Designing a minibinder against a PqqD family protein

The target is a PqqD family protein from Bacillota.

Target sequence: MTIQTINDFKNKFIIINYAFFTDIFTKPIWGDMGEDTASITLTVVNDTWHLHFIRTQSGEPYPLSDTVCNVIDEYEKDLTDEELYEFLAHHNIMKEFEDAVLML

Starting binder sequence: HIKVTKIKEFIRDPERREKARKELEEMIEEVIKALEEQGLDAEIEGEMQPEEGGARLFVRVRIYDPKTGELLKKLEIRREVNLQ

Predicted starting complex, target first:
Amino acid sequence: MTIQTINDFKNKFIIINYAFFTDIFTKPIWGDMGEDTASITLTVVNDTWHLHFIRTQSGEPYPLSDTVCNVIDEYEKDLTDEELYEFLAHHNIMKEFEDAVLML
Amino acid sequence: HIKVTKIKEFIRDPERREKARKELEEMIEEVIKALEEQGLDAEIEGEMQPEEGGARLFVRVRIYDPKTGELLKKLEIRREVNLQ
């Protein structure tokens, strides 16, 4: 995947109002008593990539229908094509992102 | 005082989106009731995402001290629903 391909994908997001979701990690804390999860939602707003990042930790070892988590980090940020490329590469989700958009 | 500030509906199929919206609205009302019973101020955001056979629902809550206005806690509540 290239930066030009990322820019081309932006048009697909705009046309269909797409949102890409993934957990960039989920790992147990205190053995398996809880989970530390980071996830993102990526959209396009005003022709600009918009990233919503949220990281949660549960103290609950077993979720039922509802899981209640503490939000320990959260941000929203506009990204350039280059910044998105670097983000996807850094978290090793470039392939997952490409595959998701190509199946649209 | 409790305010619902944002609802994000990331489900494209209108029928599934409407079903998920009803479930999310009920989930939000449950959260509001719990907060009111504790006398807390809050801002609430809702979100739905598609999932195989249904949806994942998120209610994100910023809880404030009604006397000082200080942010006390941020929570995310998750619910999976079957939309058949």

All structures and binding effects described here are computed predictions, and none has been measured.

1. Our first mutant swaps the binder's E76M, and it is predicted to be deleterious. Position 76 lies on the binder's fifth strand, whose backbone hydrogen-bonds to target C69. Methionine keeps that bond but moves its side chain from target T56 to I54. Meanwhile, binder R78 loses its hydrogen bond to T56, which may be part of the cost. The starting design remains the current lead.

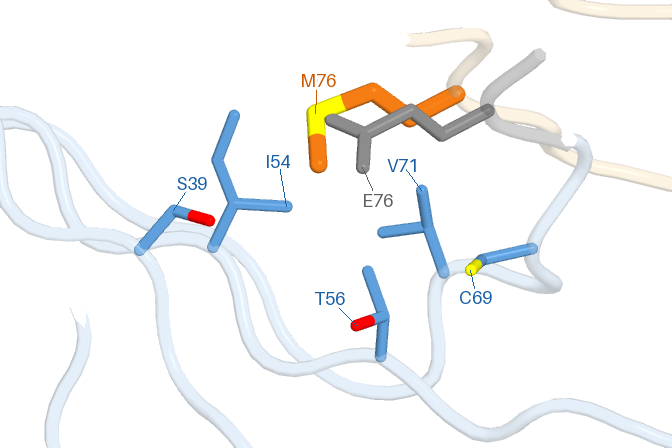
E76M is shown near target I54, T56 and C69, with the old side chain in gray, the new one in orange and target residues in blue. Here and below, any dashes link polar atoms that lie close in one sampled model; the description keeps to bonds found in a majority of the models.

2. Next come K74N, I77M and R79Q, all on that strand, and predicted affinity falls. Binder K74 and R79 form salt bridges with target E74 and D66, and the uncharged replacements give these up. M77 still touches target V68 but leaves D66. Lost charge pairing is a plausible cause, though we cannot separate the swaps.

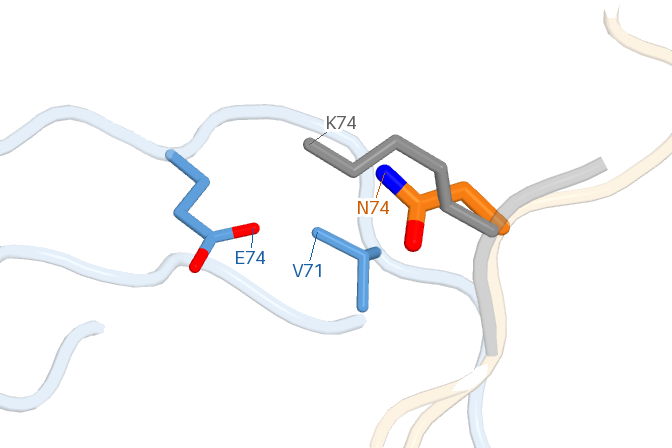
K74N is shown with target V71 and E74.

3. Combining Q49L, P50A and E76V is predicted to be neutral. On the binder's third strand, L49 rests against target F21 as glutamine did, while A50 loses touch with it. V76 keeps only its backbone bond to target C69. The binder also shifts, bringing its F10 to target N17 and its L40 to P63, so gains may offset losses.

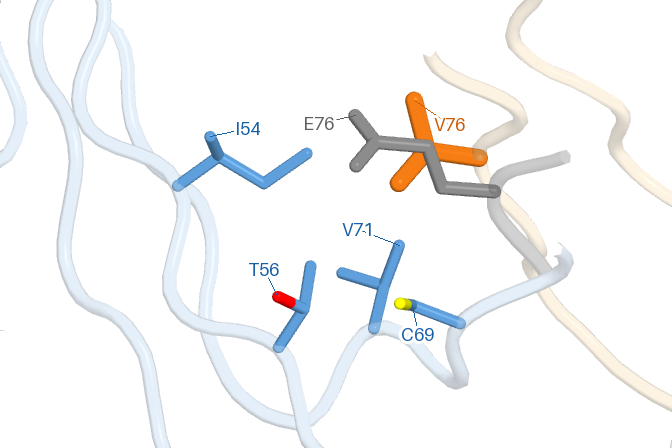
E76V is shown with target I54, T56, C69 and V71.

4. With E76W, R78Q and E80T, we get what is expected to be a weaker binder. The tryptophan spans target I54 and T56. However, Q78 only grazes the target, where arginine hydrogen-bonded to T56 and, through its backbone, to T67. Position 80 has no stable contact either way. Perhaps the added bulk cannot make up for a loosened strand.

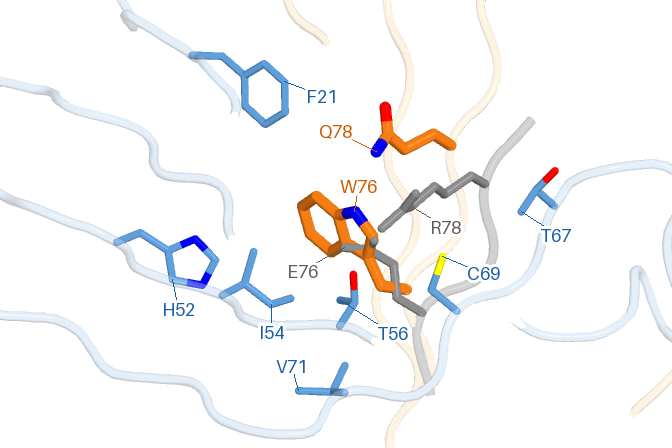
E76W and R78Q are shown with target I54, T56, T67 and C69.

5. The mutant carrying E76D, R79H and E80K ranks worse. D76 moves from target T56 to I54, and K80 merely brushes target S65. H79 lies against S65 and hydrogen-bonds to target D66, replacing the arginine's salt bridge. That trade may hurt, as may a carboxylate beside a hydrophobic isoleucine.

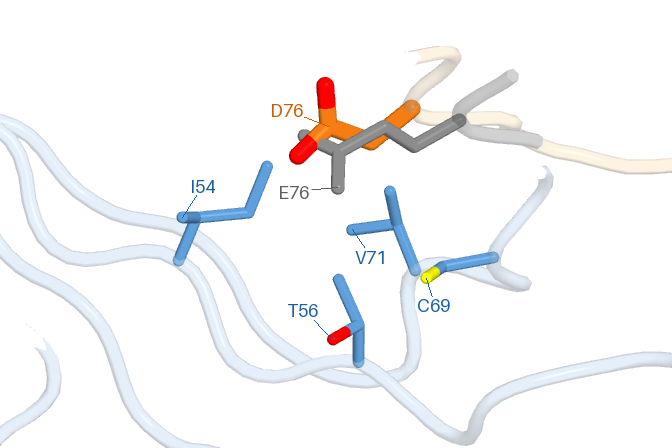
E76D is shown with target I54, T56 and C69.

6. Now take I77K alone: predicted affinity rises. The lysine stays against target V68 and leaves D66, forming no salt bridge there. The binder settles into a shifted position, where its E9 makes a backbone hydrogen bond to target N17, its F10 also meets N17, and its helix residue V31 meets L64. The gain may come from this repositioning. This mutant becomes the current lead.

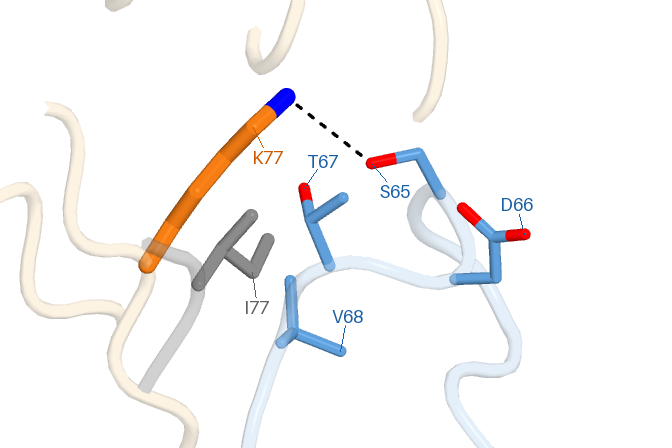
I77K is shown with target D66 and V68.

7. Adding R62F, K74N and L75F is predicted to be strongly deleterious. In the current lead, binder R62 on the fourth strand grazes target E74, K74 forms a salt bridge with it, and L75 sits against target L64 and N70. The mutant has no reliable modelled placement, so we cannot read its contacts. Lost positive charge or crowding by phenylalanine could be responsible.

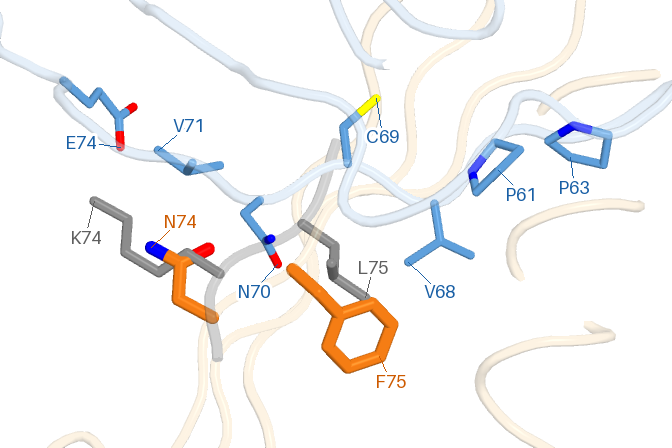
L75F and K74N are shown with target V68, N70, V71 and E74.

8. F10Y, L40W and R56L together leave predicted affinity about level. In a binder loop, Y10 keeps target A19 but exchanges N17 and T43 for T41. In another loop, W40 loses the leucine's contact with target P63. Binder L56 touches target F21 just as arginine did. Binder E9 loses its bond to N17 while K8 gains one to target H52, so the effects may cancel.

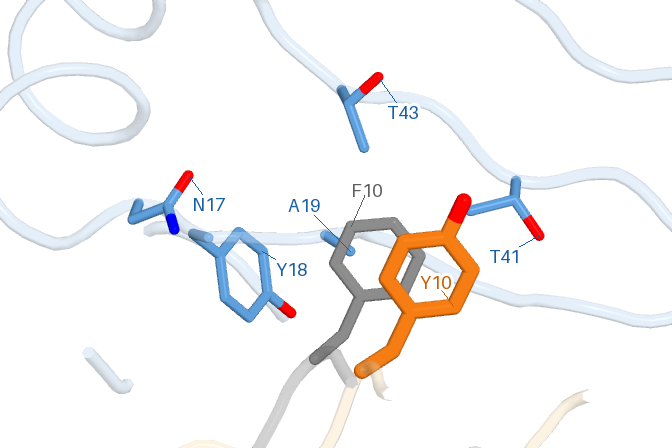
F10Y is shown with target N17, A19, T41 and T43.

9. We return to E76M, now on the lead containing K77, and it is predicted to be beneficial. Again the side chain moves from target T56 to I54, a natural partner for methionine, and the backbone bond to C69 holds. This time binder R78 has no bond to T56 to lose, which may explain the reversal. A swap's value can depend on its background. We carry this one forward.

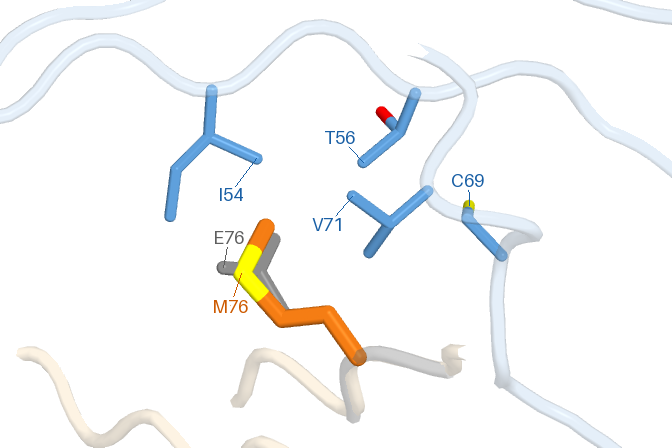
E76M is shown with target I54, T56 and C69.

10. Reversing a charge with E52K is predicted to be neutral. This binder loop position makes no lasting contact with the target as either residue, which presumably explains the indifference. We keep the current lead.

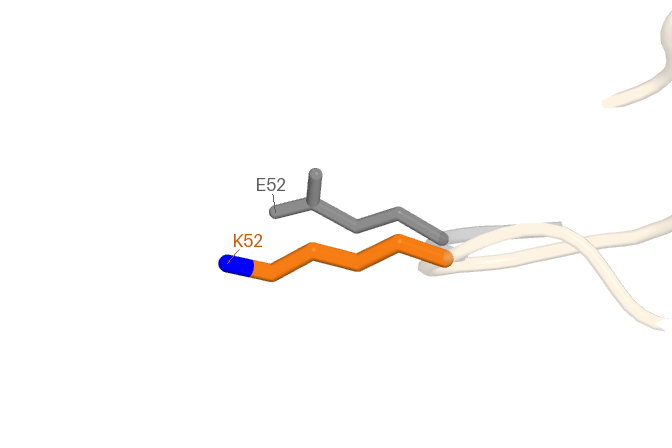
E52K is shown with no target residue near enough to draw.

11. The opposite reversal, K74E, is expected to give a much weaker binder. The backbone bond and packing with target V71 survive, but the salt bridge to target E74 becomes a meeting of negative charges. Repulsion is the likely cost, and a new bridge from binder R60 to that glutamate does not rescue it. Binder E9 also loses its bond to target N17.

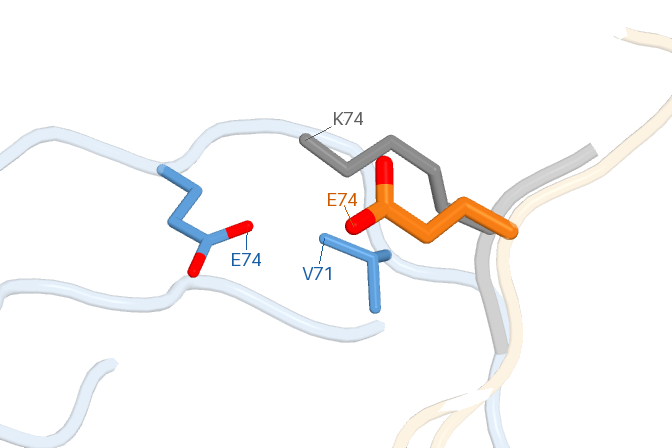
K74E is shown with target V71 and E74.

12. F58Y adds just a hydroxyl on the binder's fourth strand, and predicted affinity falls sharply. Either ring lies against target F21. Farther away, binder E9 and F10 lose target N17, and binder Q38 loses its hydrogen bond to Y62, although K77 gains a salt bridge to D66. Perhaps the hydroxyl fits poorly and disturbs the binder's seating.

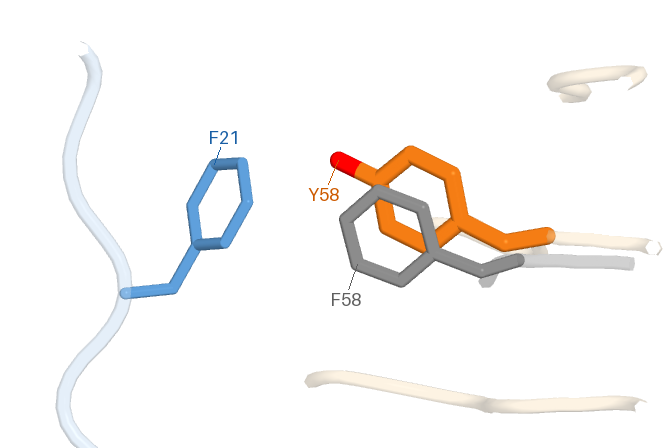
F58Y is shown with target F21.

13. The combination of F10Y, R12S and L75M ranks better. Y10 retains the phenylalanine's contacts with target N17, A19 and T43, while the smaller S12 hardly reaches target I16, which arginine lay against. M75 keeps target L64 and trades N70 for P61 and V68. A flexible, nonpolar chain plausibly suits that hydrophobic patch, but no mutant isolates it. All these swaps enter the current lead.

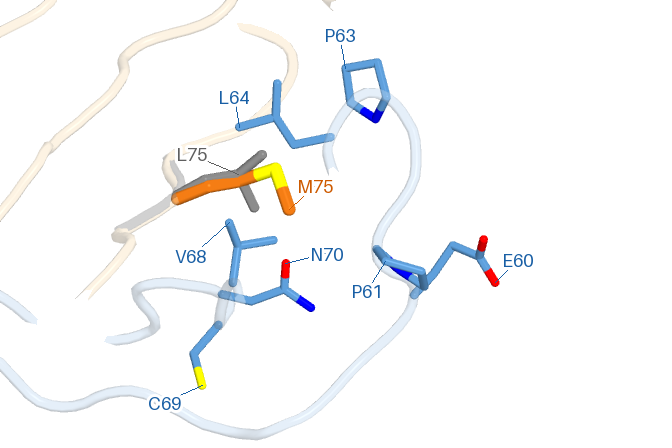
L75M is shown with target P61, L64, V68 and N70.

14. For Q49I, the prediction is essentially no change. Binder Q49 touches target F21 and hydrogen-bonds to T41. Isoleucine gives up the bond but nestles against A19, F21 and T41, apparently an even trade. The glutamine stays.

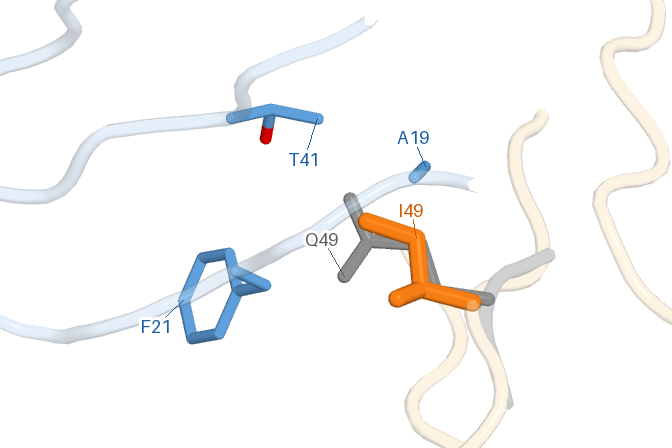
Q49I is shown with target A19, F21 and T41.

15. Nearby on the third strand, E47N is predicted to be strongly deleterious. The glutamate only skims target T41, and asparagine makes no stable contact. Binder E9 again loses its bond to target N17, but that also happens in the neutral eighth mutant. The contacts do not explain so large a drop.

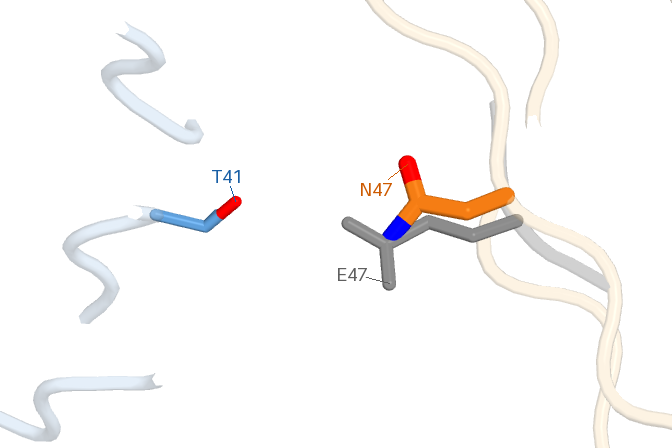
E47N is shown with target T41.

16. In the binder's helix, L35I ranks about the same as the current lead. Both side chains rest on target L64, so this hydrophobic contact seems to tolerate different branching. We retain leucine.

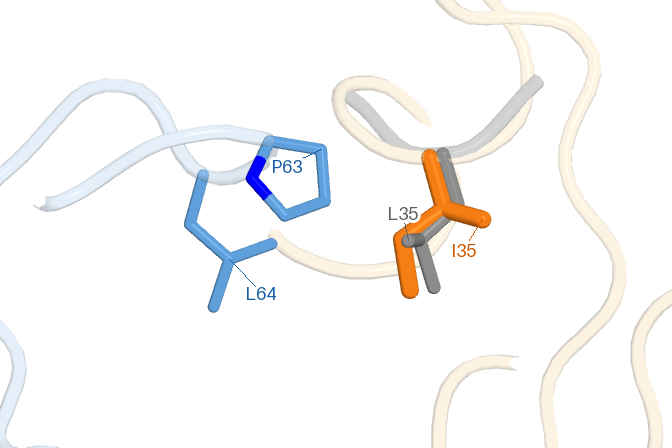
L35I is shown with target P63 and L64.

17. Shortening that side chain with L35V is also predicted to be neutral. Valine scarcely reaches target L64, while binder M75 picks up target Y62. Close packing from position 35 appears dispensable here, and the current lead stands.

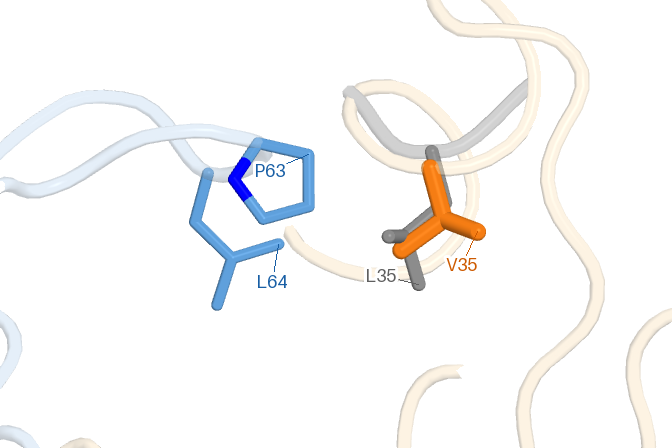
L35V is shown with target P63 and L64.

The best design overall is the thirteenth mutant, carrying F10Y, R12S, L75M, E76M and I77K. It ranks far better than the start, and its interface is predicted with confidence.

Final binder sequence: HIKVTKIKEYISDPERREKARKELEEMIEEVIKALEEQGLDAEIEGEMQPEEGGARLFVRVRIYDPKTGELLKKMMKRREVNLQ

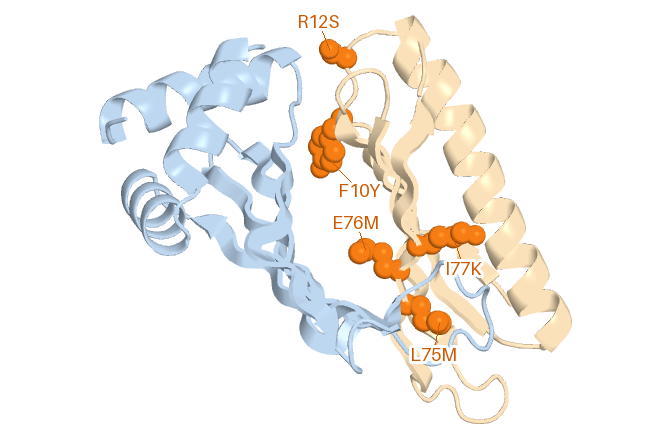
The final complex is shown with the target in pale blue, the binder in pale orange and side chains that differ from the start as orange spheres.

So what does this target want? The predictions favor a binder strand whose backbone pairs with target V71 and C69 through positions 74 and 76. Along it, they favor a positive charge at 74 facing target E74, and lysine at 77 beside target V68. With that lysine present, methionine is preferred at 76, against target I54. Methionine at 75 meets target P61, L64 and V68, though its benefit is seen only alongside other swaps. At either end, binder K73 hydrogen-bonds to the backbone of target E60 and Y62, and binder R78 forms a salt bridge with D23.

Around that strand, the modelled interface places binder F58, R56 and Q49 against target F21, an aromatic ring at 10 against N17, A19 and T43, and small or aliphatic helix residues against L64. There appears to be latitude at binder positions 35, 49 and 52.

The predictions argue most clearly against glutamate at binder position 74, tyrosine at 58 and asparagine at 47. They also disfavor the combinations that remove the positive charge at 74, 78 or 79, although other swaps may share the blame.